# An antibody Fv against a Nocardia gamma-glutamylcyclotransferase

The starting design is an antibody Fv resting on the strands and loops of a putative gamma-glutamylcyclotransferase from Nocardia.

Target: MQDYGATPAAGDAEVNEPGDEPRAAFPRAVAAGDALFAYGTLQFAPVLAALLGRAPRLRLGVARDWRVAALPGRRYPGLVPAAGRIAAGFVLGGLTRAEWEILDRFEDAEYDLRPIRVVLAPDGDEADPGETRAILSYVWTAEVTAADWLPETFAREELTAYVDRCERWRENGMPSEGW

Starting design: VH: QVQLPESGPRLVKPSETLSLTCSVSGESISNSDLSWTWIRQHPGKGLEWIGNIDYEGSTYYSPSLKTRLTISIDTSKNQFYLRLNSATAADTAVYYCARAFIMILSEDGSYQIMYVWGQGTTVTVSS VL: DIVMTQSPLSLPVTPGEPASISCRSSQSLLSSNGKNFLDWYLQKPGQSPQLLIYLAGLQFSGVPDRFSGSGSGTYFTLKISRVEAEDVGVYYCMQSRQEPHTFGQGTKVEIK

Structure prediction before any mutation:
Amino acid sequence: MQDYGATPAAGDAEVNEPGDEPRAAFPRAVAAGDALFAYGTLQFAPVLAALLGRAPRLRLGVARDWRVAALPGRRYPGLVPAAGRIAAGFVLGGLTRAEWEILDRFEDAEYDLRPIRVVLAPDGDEADPGETRAILSYVWTAEVTAADWLPETFAREELTAYVDRCERWRENGMPSEGW
Amino acid sequence: QVQLPESGPRLVKPSETLSLTCSVSGESISNSDLSWTWIRQHPGKGLEWIGNIDYEGSTYYSPSLKTRLTISIDTSKNQFYLRLNSATAADTAVYYCARAFIMILSEDGSYQIMYVWGQGTTVTVSS
Amino acid sequence: DIVMTQSPLSLPVTPGEPASISCRSSQSLLSSNGKNFLDWYLQKPGQSPQLLIYLAGLQFSGVPDRFSGSGSGTYFTLKISRVEAEDVGVYYCMQSRQEPHTFGQGTKVEIK
């Protein structure tokens, strides 16, 4: 769902899902207030405002032993394990359950939402600085390219159009395919 | 709660060495994610970055002070130090220590956030 | 050395009014990772400086939402949407793109 220019994934699930074998429960339930590590398009305030109607406060974070990979045929990236590499991004806190549902519906089916270890920028003088915390992130589960995805390049070349598509997606009732 | 009290002589004679100690409490100075910074503020003027030191003892110094400046660390006392040789009246200032958090944002990019500051100590250089 | 130039140097305000402070750098503060290494500090009367904004636009812990930072490259702005009496003091921008780290001259915000 992160790719406005990509063909919808094969096997779209809109067709008669109650008649099929029940899918396993949706990814582990998130609680209101759970945080997200955003390493890709969700790190941009205009994208968040388009999807959520507000831009949550951002906090700098890095995930060691991960990289933000460019994806074949997609304009958005994937987070994959990579020993010795660094994925920088922002942590979004204070997401409501409704906001989590919007993001989960928005994200490509090839993402797996799971906790990863994130080093957070300090949040006051009483916290142990540099604590690594388990923060939820959309980990990519399919093929990647050898190239890194660069947020500056995306911001310069893609961001305006991407925001427009996010706004359209919301206006059109958050369709599960046909972006 | 991290505290960073600065201490040392408040009066230094010209040509003598200005020596200050920053004592770190509530946190270990040997944390590899941190660097320790000295900043000063001349009377009625703005802030001037002096230099820093990390847990391994690697230092960066302001070029204008580099030939007279030593910053050092003592992990056993949980302290770091400023030593400025050949003091002149121009070194009269409030001296601050600060804790900076180091975030490595890419293989080639490192960023430092000075998020905890000491209370400052006034040093006067005069006869 | 990267020279940081703030404007204005003195900013008298009435409580409830907006305030805006600009900061210009002699070289780009944009790093190869796409982040601007520009921070804002407030030094309230008789106090040590405190961090307000880091990476040009991220609010540090406990900073009220009325403070916002923006800009990229060589030009940056700190805005206070409605000044309160507790906001008086001297505001400094600082770059950490290269050593030595350097501050702007400071902008004194005070009540008229």

Every structure and binding effect here is computed, not measured. Numbering runs sequentially along each chain, rather than by an antibody scheme.

Heavy-chain CDR-H3 lays M103 across the target's L60–V62 and V119–A121, and F101 against its loop prolines P122 and P129. Light-chain CDR-L2 and nearby framework meet the target's R57, L60 and D123. Each candidate is compared with the parent sequence, the best design so far.

## The heavy-chain loops and the target's strands

What does heavy-chain L34P/I104Y do to the interaction?

Result: It is predicted to loosen it greatly. In the parent, L34 in CDR-H1 touches the target's P129, and I104 in CDR-H3 its I86. The candidate has no reliable pose, so its contacts are unknown. Proline may distort the loop, or tyrosine may be too bulky.

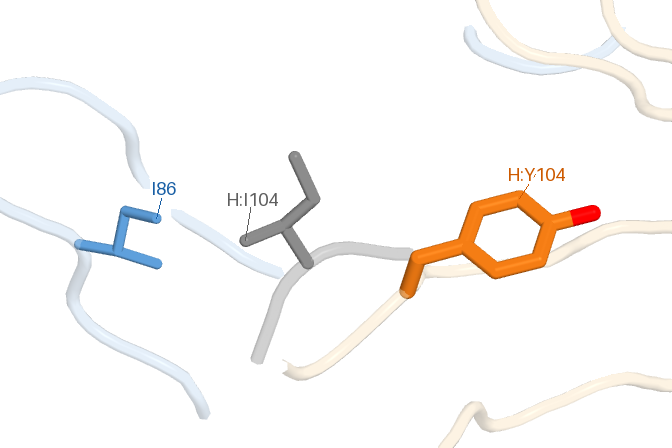
Heavy-chain I104Y overlaid on the parent's pose near target I86, with the old side chain gray, the new one orange and target residues blue. Throughout, dashed lines are the polar contacts of just the one model drawn; the description keeps to bonds found in a majority of the models.

Is it true that heavy-chain D33E/M103F binds more poorly than the parent?

Result: Yes, predicted binding is weaker. E33 keeps the salt bridge to the target's R64, and F103 reaches the same residues as methionine. However, heavy-chain F101 loses the target's A121, and light-chain S61 a hydrogen bond to its D123. The rigid ring may nudge its neighbors aside.

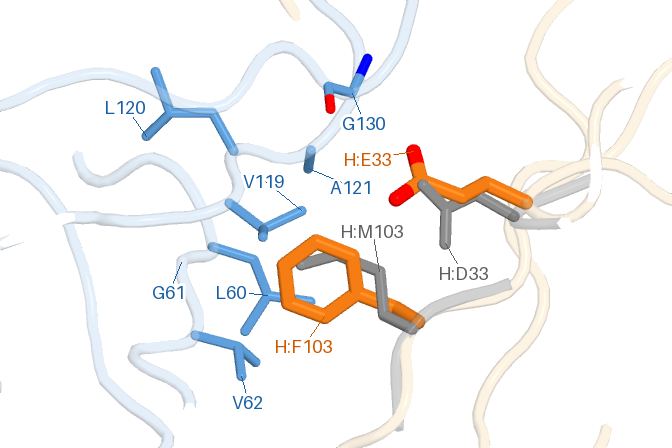
Heavy-chain D33E/M103F with target L60–V62, V119–A121 and G130.

Does heavy-chain M103I/L105W strengthen the hold on the target?

Result: No, modelled binding is far weaker. W105 adds the target's A88 to its L60 contact, but the shorter, branched I103 retains only L60 and V62, apparently unable to span both strands. Heavy-chain E107 also loses its salt bridge to the target's R85.

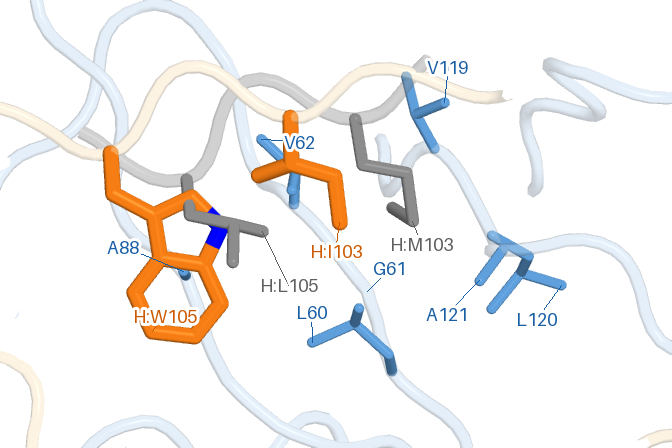
Heavy-chain M103I/L105W with target L60–V62, A88 and V119–A121.

Is heavy-chain L34W/S106R worth synthesizing for tighter binding?

Result: No, it is expected to bind much worse. Position 34 trades the target's P129 for P122, and heavy-chain F101 loses P129 too, perhaps crowded by tryptophan. S106 grazed the target's I86, while arginine merely brushes W149–P151.

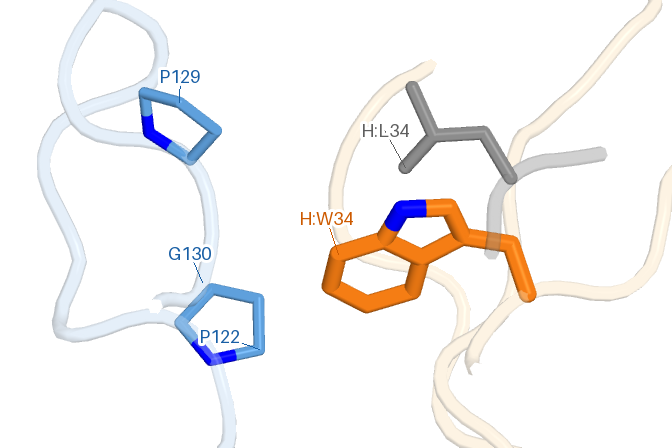
Heavy-chain L34W with target P122, P129 and G130.

What happens to the interaction with heavy-chain L105F/E107L and light-chain L55R/L58P?

Result: The prediction is far weaker binding, with no dependable pose. All three replaced leucines pack against the target's L60, and E107 pairs with its R85. Putting a charge and a proline beside that hydrophobic patch could be costly, but no swap is isolated.

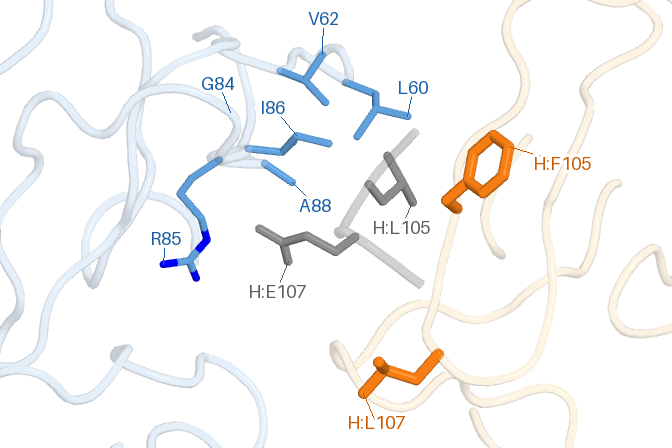
Heavy-chain L105F/E107L overlaid on the parent's pose, with target L60, V62, G84–I86 and A88.

Would a colleague be right that heavy-chain N31I/M103Y binds more poorly?

Result: Yes, much more poorly in the model. Position 31 in CDR-H1 only skims the target either way. Y103 gains the target's P122 but gives up G61, V119 and L120. Like the other replacements here, it may fit less closely than flexible methionine. The starting design remains the parent.

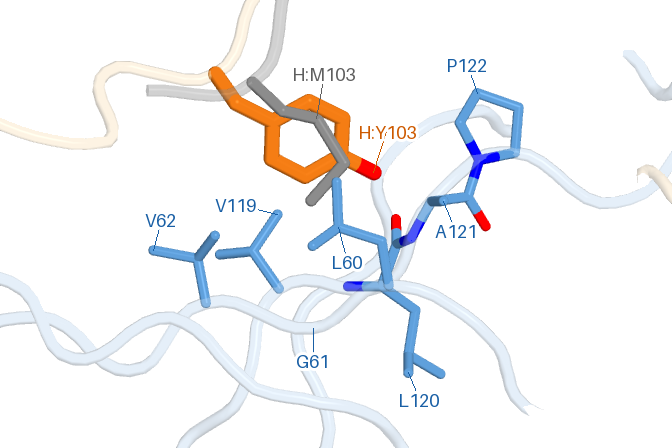
Heavy-chain M103Y with target L60–V62 and V119–P122.

## CDR-L1 and the target's helical edge

Does light-chain G34A/K35I strengthen the hold?

Result: Yes, predicted binding improves, and this becomes the parent. G34 hardly reached the target's E152, whereas alanine packs against F44, P151 and E152. I35 keeps lysine's contact with the target's F90, plausibly suiting that ring better without a charge. Light-chain S32 also gains a backbone hydrogen bond to the target's E152.

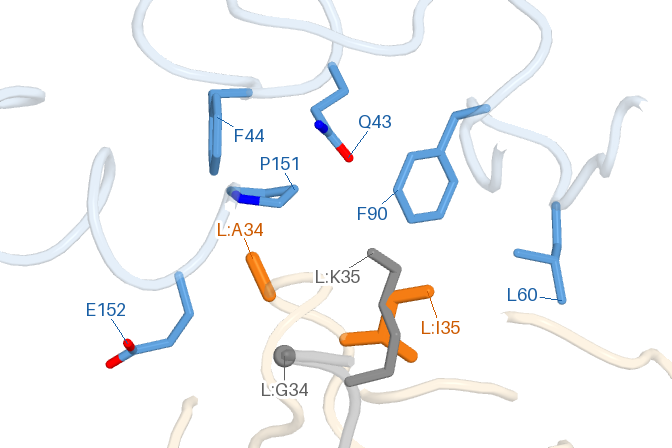
Light-chain G34A/K35I with target Q43, F44, L60, F90, P151 and E152.

Is heavy-chain D54N with light-chain S32I/N33D/Q59L worth making?

Result: Probably, since it is predicted to bind more tightly, and all four swaps carry forward. I32 keeps the backbone bond and adds hydrophobic packing on the target's L150. L59 in CDR-L2 replaces hydrogen bonding to the target's R57 with packing, while light-chain V63 gains a backbone bond there. Position 33 stays peripheral and heavy-chain 54 has no lasting contact, so the new packing is a plausible but unproven cause.

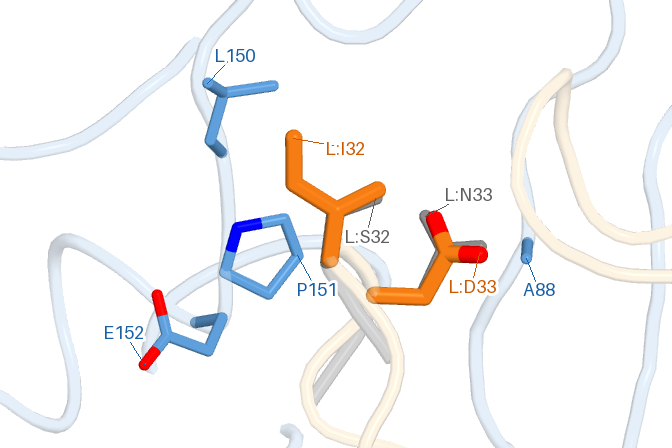
Light-chain S32I/N33D with target A88 and L150–E152.

## Around the target's proline loop and helices

What does heavy-chain F101L with light-chain S31F do to the interaction?

Result: Modelled binding loosens sharply. L101 keeps the target's P122, P129 and G130. S31 grazed the target's E152, but F31 finds no steady partner, and light-chain A34 loses E152. These small contact changes do not explain so large a drop.

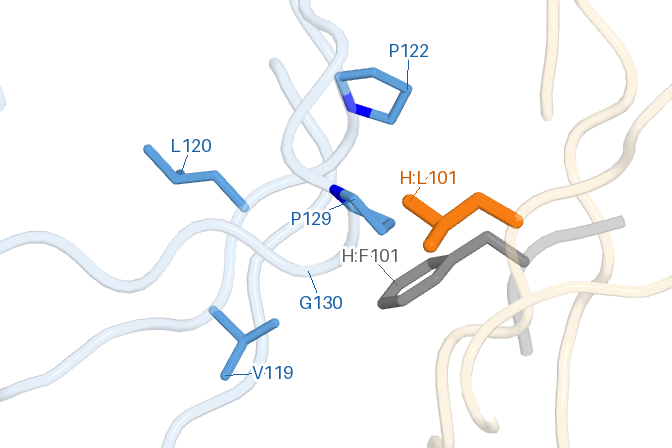
Heavy-chain F101L with target V119, L120, P122, P129 and G130.

Is it true that heavy-chain Y115R with light-chain I32F binds more poorly?

Result: Yes, predicted binding is far weaker. R115 in CDR-H3 leaves the target's P122 to hydrogen-bond with the backbone of G124 and D125. F32 keeps its backbone bond but loses the target's L150. Exposed polar bonds compete with water and may not repay the lost packing.

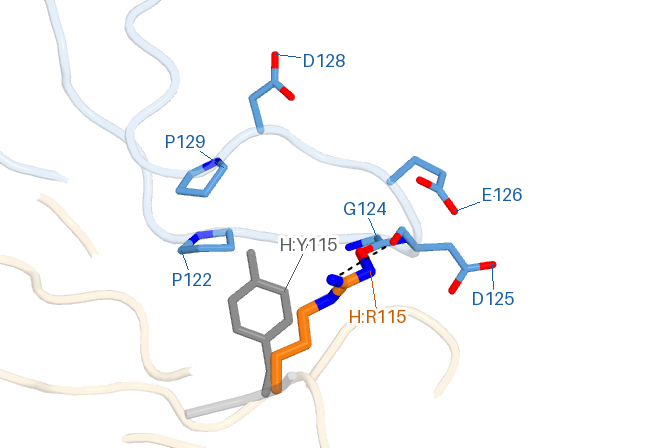
Heavy-chain Y115R with target P122, G124–E126, D128 and P129.

Does light-chain D33N/A34L/L59Q/S61N strengthen the hold?

Result: No, computed binding weakens. N33 remains marginal, and L34 reaches nothing beyond alanine's partners. The restored Q59 only brushes the target's R57, while N61 shifts its hydrogen bond from the target's D123 to D125. Light-chain Y54 also loses its bond to the target's L60 backbone. Several small losses may add up.

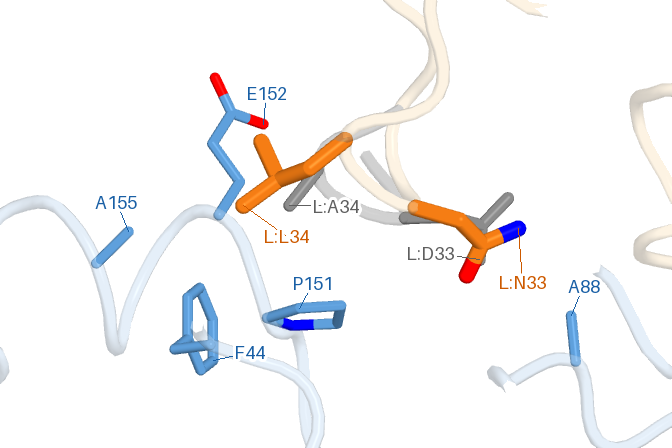
Light-chain D33N/A34L with target F44, A88, P151, E152 and A155.

Is heavy-chain F101M/L105P worth synthesizing?

Result: Probably not, as predicted binding is about unchanged, and the parent stays. M101 keeps both target prolines but drops G130, and P105 gives up the target's L60 and A88. New contacts from heavy-chain N31 and D33, including a salt bridge to the target's R64, may compensate.

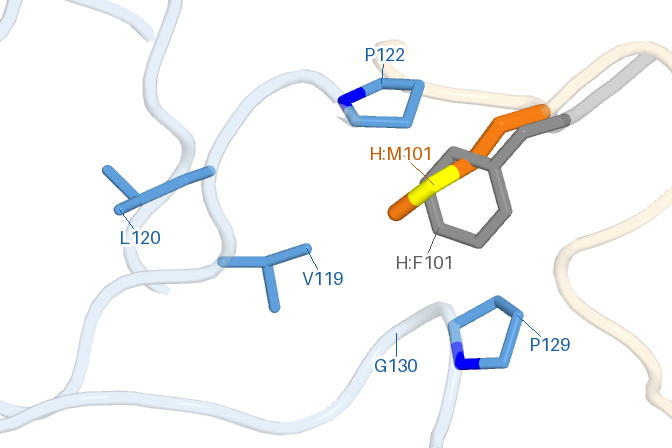
Heavy-chain F101M with target V119, L120, P122, P129 and G130.

## The F90 patch and the acidic loop

What does light-chain I35L/L58A do to the interaction?

Result: It is predicted to tighten it, giving a new parent. L35 still packs on the target's F90, while A58 in CDR-L2 releases F90 but keeps the target's L58. CDR-L1 loses some contact with the target's E152, yet heavy-chain Q1, V2 and V116 now engage its D125. The smaller side chain may let the Fv settle differently.

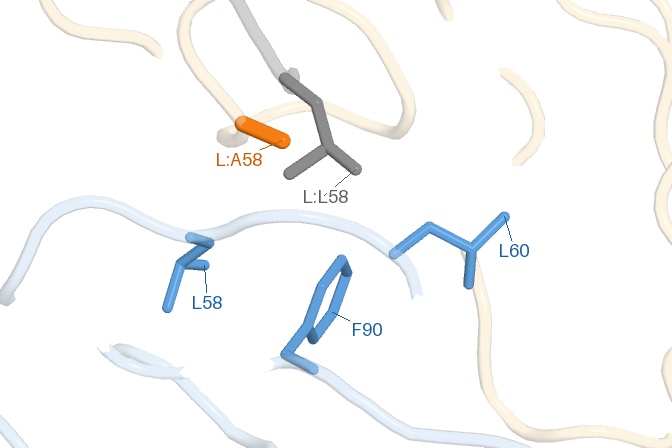
Light-chain L58A with target L58, L60 and F90.

Would a colleague be right that heavy-chain E27S/F101V binds more poorly?

Result: No, expected binding is comparable, and the parent is kept. S27 in CDR-H1 loses glutamate's contact with the target's A127. V101 drops the target's G130 but still covers P122 and P129, suggesting that an aromatic ring is optional here.

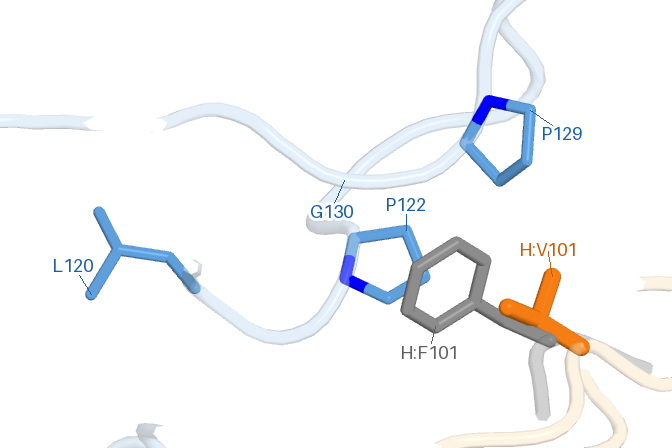
Heavy-chain F101V with target L120, P122, P129 and G130.

## What this target wants

The best design carries heavy-chain D54N and light-chain S32I/N33D/G34A/K35L/L58A/Q59L. It has a confidently modelled interface and is predicted to bind far better than the start.

Final design: VH: QVQLPESGPRLVKPSETLSLTCSVSGESISNSDLSWTWIRQHPGKGLEWIGNINYEGSTYYSPSLKTRLTISIDTSKNQFYLRLNSATAADTAVYYCARAFIMILSEDGSYQIMYVWGQGTTVTVSS VL: DIVMTQSPLSLPVTPGEPASISCRSSQSLLSIDALNFLDWYLQKPGQSPQLLIYLAGALFSGVPDRFSGSGSGTYFTLKISRVEAEDVGVYYCMQSRQEPHTFGQGTKVEIK

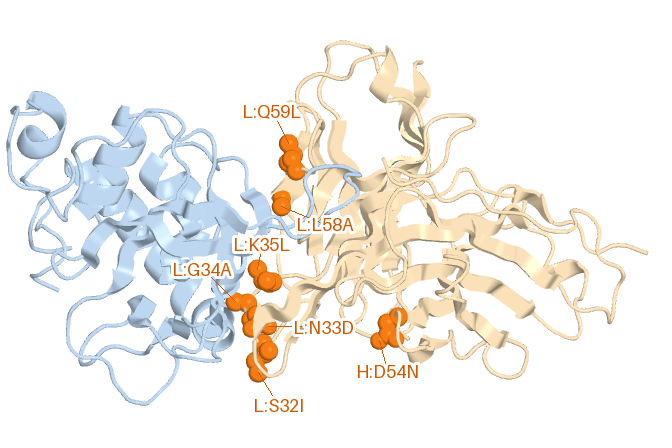
The final complex, with the target pale blue, the binder pale orange and side chains that differ from the start as orange spheres.

Because swaps always came in groups, each preference is an inference. The predictions favor a hydrophobic center, with flexible heavy-chain M103 spanning the target's strands and light-chain L55 on its L60. Heavy-chain 101 and Y115 cover the target's P122. Phenylalanine, methionine and valine all appear workable at 101, although the candidate with leucine fared badly.

On the light chain, the models favor alanine at 34 against the target's F44 and P151, an aliphatic residue at 35 on its F90, isoleucine at 32, a small residue at 58 and leucine at 59. Polar contacts line the rim: light-chain S61 bonds to the target's D123, and light-chain D65 pairs with its R57.

The predictions argue against aromatic or branched replacements for heavy-chain M103, proline or tryptophan at heavy-chain 34, arginine at heavy-chain 115 or light-chain 55, and phenylalanine at light-chain 31 or 32.